How does a small protein hold on to a long, oily strip bordered by charges? That is the problem posed by this site on archaeal GrpE, where helices display leucine, isoleucine, valine and phenylalanine among lysines and acidic residues. A binder has to cover the nonpolar surface without stranding a charge away from water.

The target sequence is: MIKKVVKKHDKVKELTEDLQRVQAEFENYRKRVDKEKQEFCNYAKEDIIKTLLPVVDNFRLGFKHKANDEEFRKGVELIYAEFISILNNEGLKPIDALGQKFDPYKHEALLAEKSDKEENIVLEELQTGYTLKDKVIRPSRVKVSKK

The starting binder, a 63-residue miniprotein that meets it with two helices, is: SAVDEDLRKWRRIAKMYRRYARLLYDYTRRNGLGEEAERRMRRNERIIRKFERLLERMERELQ

Predicted complex (target, then binder):
């Protein structure tokens, strides 16, 4: 009787340890899957935001026309304020190019023009560039000075 | 979930852009530029559809 009870107790202990090991493996698997989903979402956010940059350009061009239609102007301003706030909260920032020294990591020079300014200064921003969380996702397209 | 909240946010952005596209269409048409209004509407629709297809792909892959 004592041997039979001890053998049964050892079996229960062994099965309990096996169950605990399976549970730990499942938790590790879940953590890995959750991490992979988050990494995919972060990658997809960059692609999403890059796809929206032409939309941001269209909003900015709409403001340049200085429309005399107050209803249109106010409607666009309200929509843009909310739109850009969402993108800014994701880490979208414009690259400040005008008046800066040309930086090939942040800027793409499309034109060069003689100027009284120092060489390789950004004279005009032709298309706004953007960073997302400090990564350049579109360089500024600029006109630069030359002597 | 965090993923579901992100997807709702991006769909709200698509709605905001559709509102803008409509305002621009109405404005351009009121100013006698009907052919330009039609071109801009078609361009904006292509951008929005590309964006919405991207969101649909994300929803499927995150299921």

All structures and outcomes here are computed, so they are plausible predictions that no experiment has checked. Each step makes one or more swaps in the best binder so far, called the template.

## Step 1: M16E

In the binder's first helix, M16 rests against the target's I79, E82 and F83. What happens if it becomes glutamate?

The swap is predicted to weaken binding, and the template stays. The variant has no reliable modelled pose, but a likely reason is that a carboxylate is costly to bury against I79 and F83 and is repelled by E82.

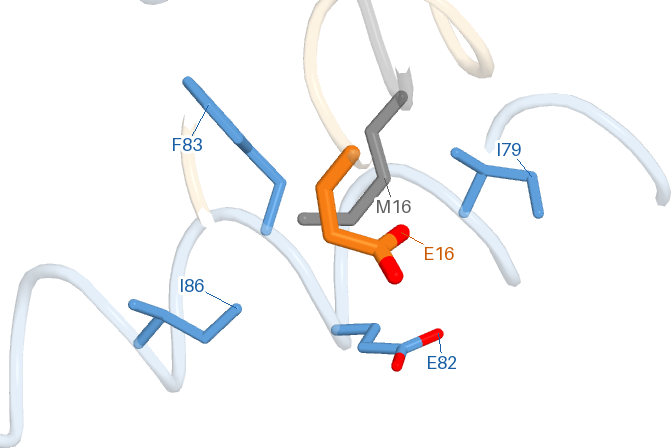
M16E is shown with the old side chain in gray, the new one in orange, and target residues I79, E82, F83 and I86 in blue. In every panel, a dashed line is a polar contact in that particular model; the text follows the consensus of the predictions, so the two can differ.

## Step 2: I13T

Binder I13 sits among the target's L52, F83 and I86. Can threonine, which also branches close to the backbone, take its place?

Predicted binding is greatly reduced, so I13 remains. No trustworthy complex emerges. Threonine's hydroxyl would probably give up its water here without finding a hydrogen-bond partner.

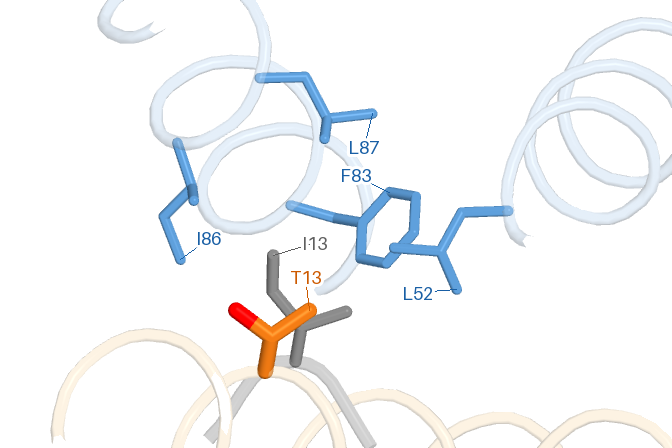
I13T is shown with target residues L52, F83, I86 and L87.

## Step 3: K9N/L23V

Binder K9 touches the target's I86 and forms a salt bridge with its E90, though it also lies near the positive K45. Binder L23 covers target F72 and G75. How does shortening both with K9N/L23V play out?

The pair is far inferior by the score and is dropped. With no dependable pose, we can only infer that asparagine forfeits the salt bridge and valine reaches less far. Either could be responsible.

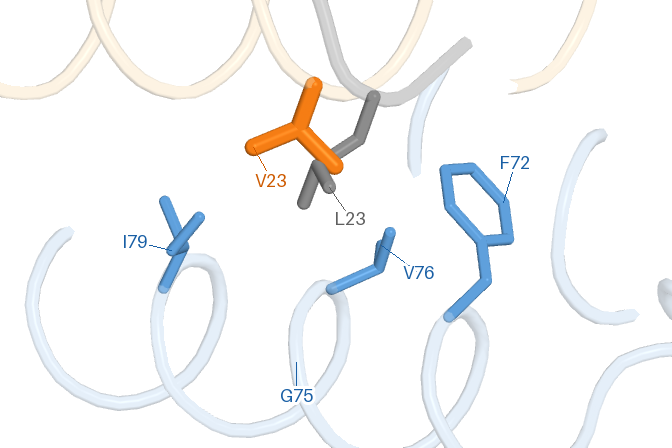
L23V appears beside target residues F72, G75, V76 and I79.

## Step 4: R19Y/R43K

Binder R19 lies against target I79, while R43, in the binder's second helix, hydrogen-bonds to target N58. What would you expect from R19Y/R43K?

Predicted binding is reduced, and both arginines stay. The variant's placement is uncertain. A rigid ring may fit less easily than arginine's flexible chain, or lysine may miss the hydrogen bond.

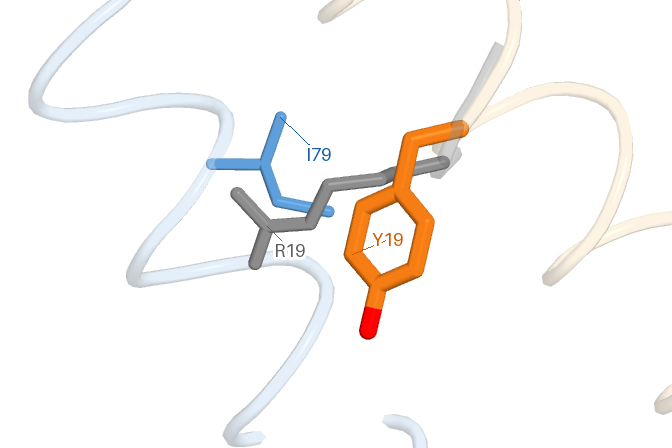
R19Y is drawn with target residue I79.

## Step 5: K9H/M58D

Binder M58 contacts the target's A44 and I48, and binder K9 still meets target I86 and E90. Where does K9H/M58D lead?

It is predicted to weaken binding greatly and is set aside, again without a credible pose. Aspartate would bring a charge to a nonpolar patch, and histidine, mostly neutral, would be a poor partner for E90. Their effects cannot be separated here.

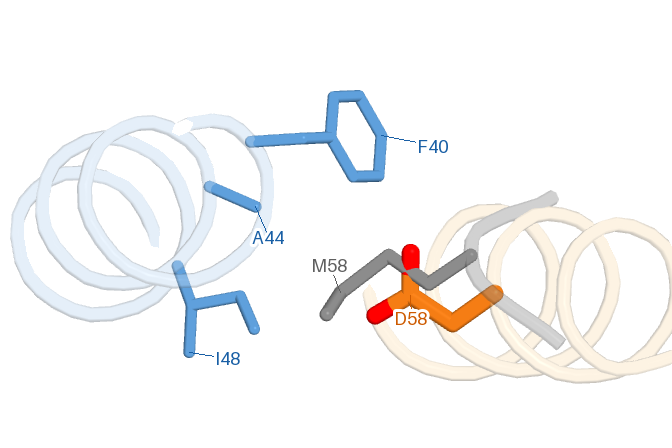
M58D, laid onto the earlier design's pose, is shown with target residues F40, A44 and I48.

## Step 6: D6G/R30K

Binder D6 pairs with target K45 while lying near the like-charged E90, and binder R30 pairs with target D69. What does D6G/R30K do?

This variant is inferior by the score, leaving the template as it is. Its pose is unresolved. Glycine removes a charge partner and tends to loosen helices, a plausible cost, although lysine's different reach may also matter.

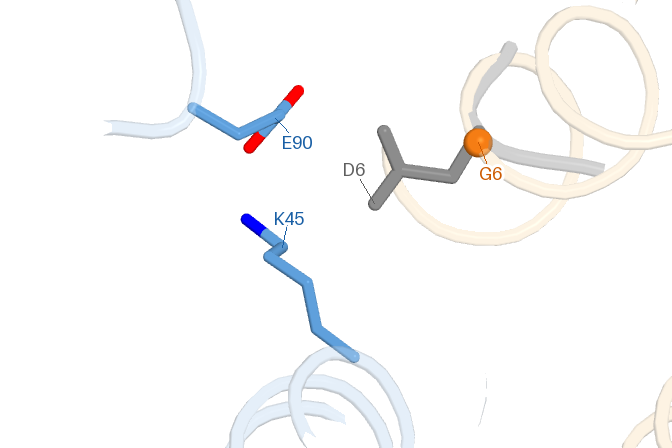
D6G is shown near target residues K45 and E90.

## Step 7: D6E/F51L

Now binder D6, the partner of target K45, grows by one carbon, while binder F51, which lies on target I48 and L52, becomes leucine. Which way does D6E/F51L move the prediction?

Predicted binding is improved, and this becomes the template. E6 keeps the salt bridge and also nestles against K45, while L51 meets target T51 and L52. Elsewhere, binder I47 gains target V55 and binder R57 gains target F40; binder W10 trades target L52 for K45, and binder V3 leaves target C41. The helices may be settling into a better fit, but this step alone cannot credit either swap.

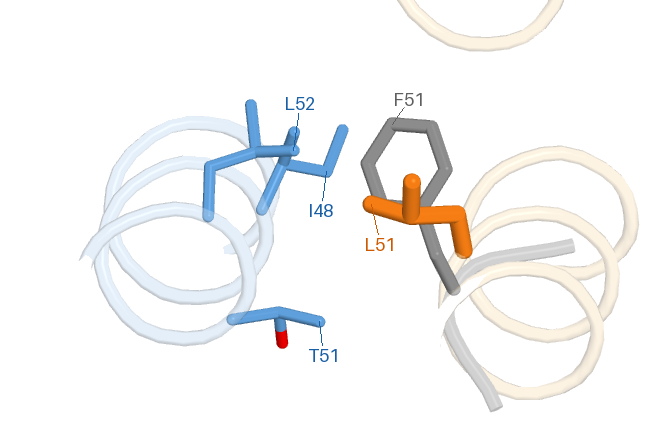
F51L appears with target residues I48, T51 and L52.

## Step 8: I13V

Binder I13 still contacts target L52, F83 and I86. What if it gives up one carbon to become valine?

I13V is predicted to strengthen binding and is carried forward. Valine touches the same residues, so the contacts do not explain the gain; perhaps it fits with less crowding. Valine and threonine are nearly the same shape, which suggests that polarity was the trouble with I13T.

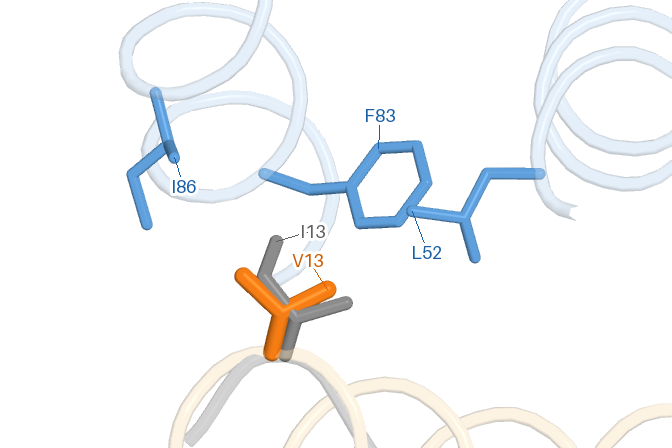
I13V is drawn among target residues L52, F83 and I86.

## Step 9: E6F

Binder E6 forms a salt bridge with target K45 but sits close to target E90. Is phenylalanine a good trade?

Predicted binding is reduced, so E6 stays. The ring spreads over target C41, A44, K45 and I48, but the salt bridge is gone, and contacts elsewhere shift, with binder K9 losing target I86. The added packing apparently does not repay those losses.

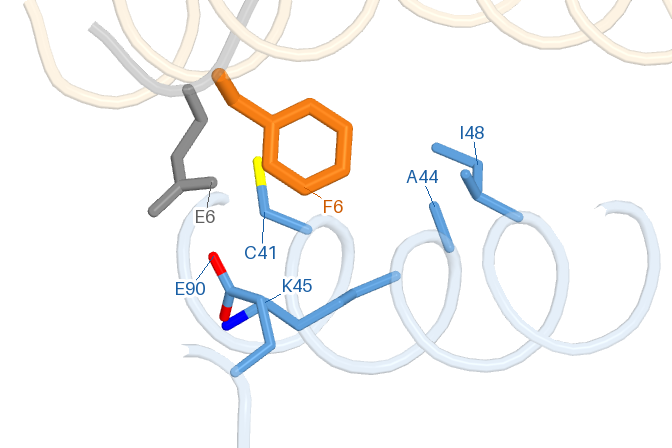
E6F is shown with target residues C41, A44, K45, I48 and E90.

## Step 10: M16L

In the current template, binder M16 touches target E82 and F83. How does leucine compare?

M16L is superior by the score and joins the template. Leucine keeps both contacts and adds target I79. Binder L23 now reaches I79 too, and binder E6 meets target C41, although binder W10 loses target I86. A less flexible, nonpolar side chain probably suits this patch, consistent with the earlier result for glutamate.

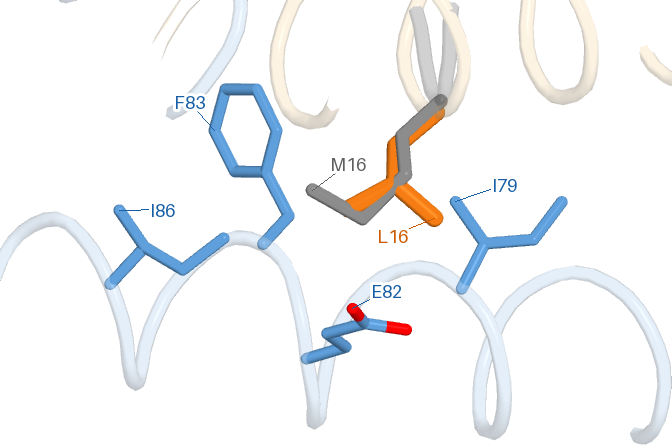
M16L appears against target residues I79, E82, F83 and I86.

## Step 11: L62N

Near the binder's end, L62 lies across target K37, F40 and C41. Does a swap to asparagine matter this far out?

It is predicted to weaken binding, and leucine is retained. N62 only grazes K37, and binder E6 loses its contact with C41. The small polar amide seems unable to cover this end of the oily strip.

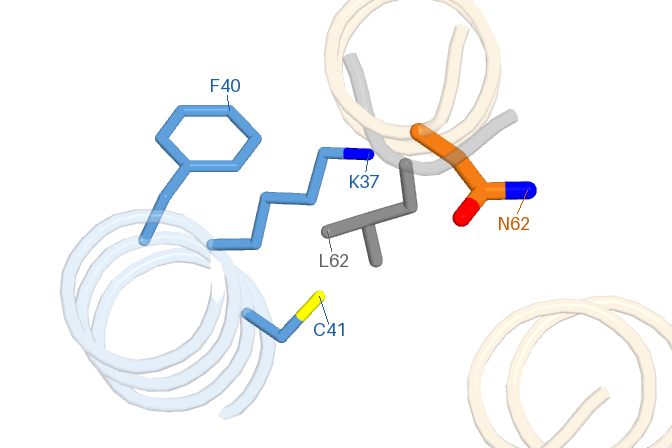
L62N is drawn with target residues K37, F40 and C41.

## Step 12: E6Y/L23T

Binder E6 touches target C41 and pairs with K45, while binder L23 spans target F72, G75 and I79. What follows from E6Y/L23T?

Predicted binding is sharply reduced, and neither swap is kept. Y6 rests on C41 and K45 and hydrogen-bonds to their backbone, but it cannot form the salt bridge. T23 retains only F72. Lost charge pairing and lost nonpolar cover may both contribute.

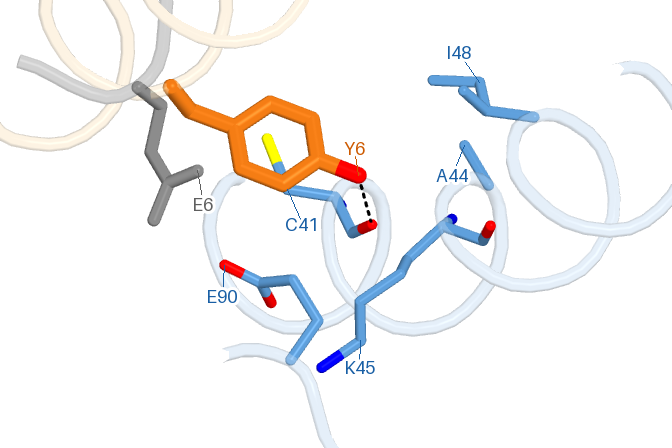
E6Y is shown beside target residues C41, A44, K45, I48 and E90.

## Step 13: L54F

Binder L54, in the second helix, leans on target D47 and I48. What does the larger phenylalanine bring?

Predicted binding is essentially unchanged, so the template keeps leucine. F54 contacts target A44, K45 and I48, and binder R12 gains packing against target E82. Meanwhile, binder I47 and K50 lose target V55 and T51, respectively. The gains and losses may simply cancel.

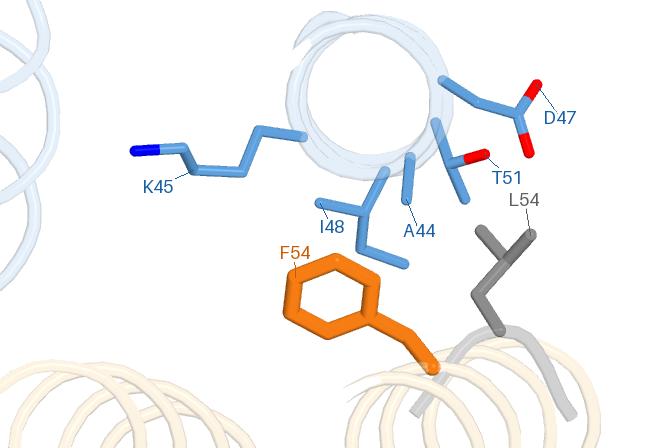
L54F appears with target residues A44, K45, D47, I48 and T51.

## Step 14: E6R

Binder E6 touches target C41 and has two charged target neighbours, the attractive K45 and the repulsive E90. What if arginine reverses its charge?

E6R is inferior by the score and is not adopted. Arginine keeps C41 and hydrogen-bonds to target N42, but it puts a positive charge beside K45 and makes no bridge to E90. Turning that attraction into repulsion is the likely cost.

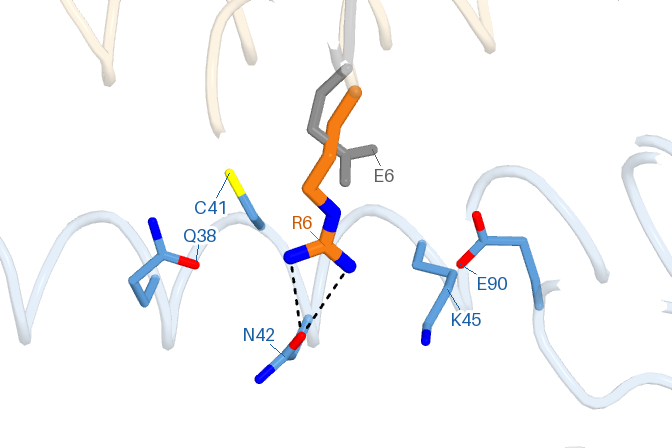
E6R is drawn with target residues Q38, C41, N42, K45 and E90.

## Step 15: M58R

Binder M58 now rests on target A44, with the target's acidic D47 nearby. How does arginine fare here?

The swap is predicted to weaken binding substantially, so methionine stays. R58 keeps A44 and does form a salt bridge with D47. However, binder I47 and R57 lose target V55 and F40, and binder W10 shifts from target K45 to L52. Accommodating the charge may disturb the wider fit by more than one ion pair can offset.

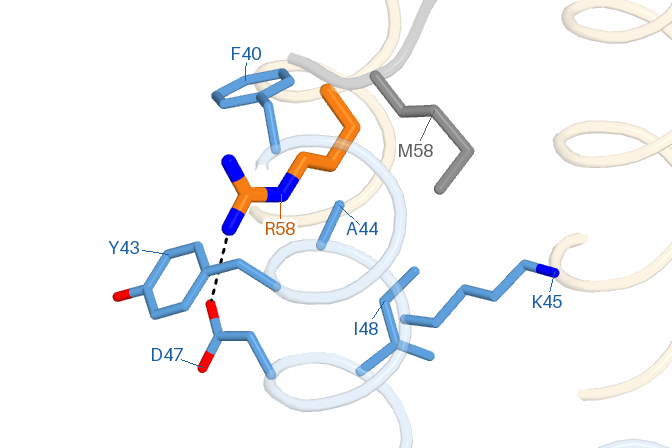
M58R is shown with target residues F40, Y43, A44, K45, D47 and I48.

## Step 16: R57D/E61D

Binder R57 and E61 both lie against target F40. What happens when R57D/E61D makes each an aspartate?

The variant is about level by the score, and the template stands. D57 has no lasting contact with the target, while D61 still reaches F40. The contact made by R57 therefore seems to count for little, unless the two swaps compensate for each other.

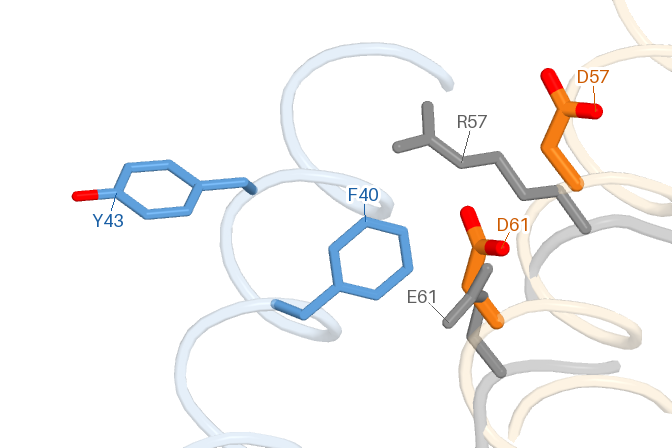
R57D/E61D appears with target residues F40 and Y43.

## Step 17: W10H

Binder W10 contacts target K45, I48, I49, L87 and E90. Can histidine, another nitrogen-containing aromatic, do the same job?

Predicted binding is greatly reduced, and W10 is retained. The variant cannot be placed with confidence. Histidine's smaller, more polar ring probably leaves much of this broad surface uncovered.

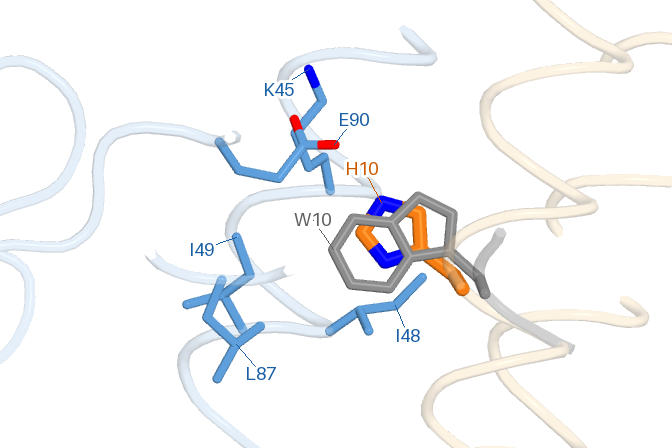
W10H is drawn among target residues K45, I48, I49, L87 and E90.

## Step 18: E6D

Binder E6 reaches target C41 as well as pairing with K45. Does it matter if E6D keeps the charge but restores the shorter chain?

Aspartate is inferior by the score, so glutamate remains. D6 touches K45 and keeps the salt bridge but no longer reaches C41. Length thus appears to matter along with charge, which suggests that D6E contributed to the gain in step 7.

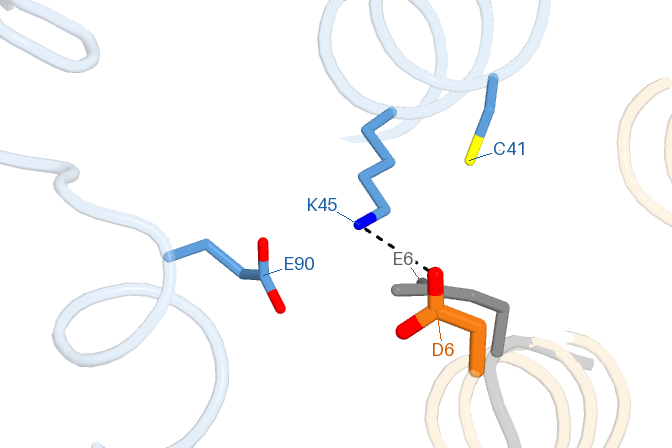
E6D is shown with target residues C41, K45 and E90.

## The resulting binder

The best design overall is the template from step 10, which carries D6E/I13V/M16L/F51L and is far superior to the start by the score.

Its sequence is: SAVDEELRKWRRVAKLYRRYARLLYDYTRRNGLGEEAERRMRRNERIIRKLERLLERMERELQ

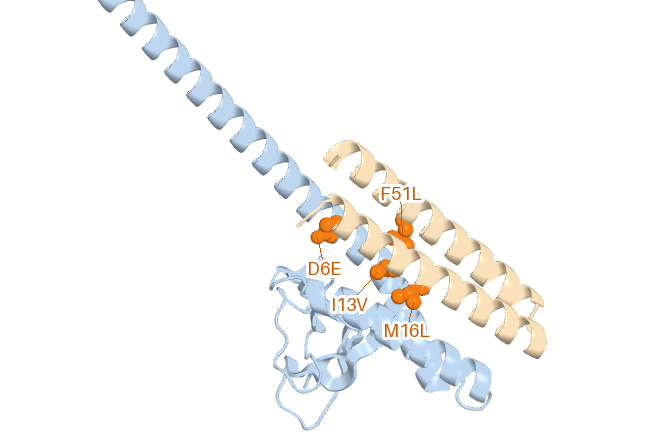
The whole final complex shows the target in pale blue and the binder in pale orange, with side chains that differ from the start as orange spheres.

So what does this target want? The predictions favor a well-fitted nonpolar face on the binder's first helix. Its centre has a large aromatic, W10, against target I48, I49 and L87; a small hydrophobic residue, V13, against target F83 and I86; and L16 against target I79 and F83. Binder Y17, Y20, L23, L24 and Y27 extend this face toward target F72, though none is tested alone.

On the second helix, the predictions favor nonpolar M58 over target A44 and L62 at target F40 and C41. Binder L51 sits on target I48, with its own contribution unresolved. Binder position 54 accepts leucine or phenylalanine, and positions 57 and 61 tolerate a joint change to aspartate.

At the border, glutamate is favored at binder position 6, where it pairs with target K45 and is long enough to touch C41. Binder K9, R12 and R30 make modelled salt bridges with target E90, E82 and D69, respectively, although their individual worth is unknown. The predictions argue against the polar or charged replacements tried at binder positions 10, 13, 16, 58 and 62, and against giving up the salt bridge at position 6 for extra packing or hydrogen bonds.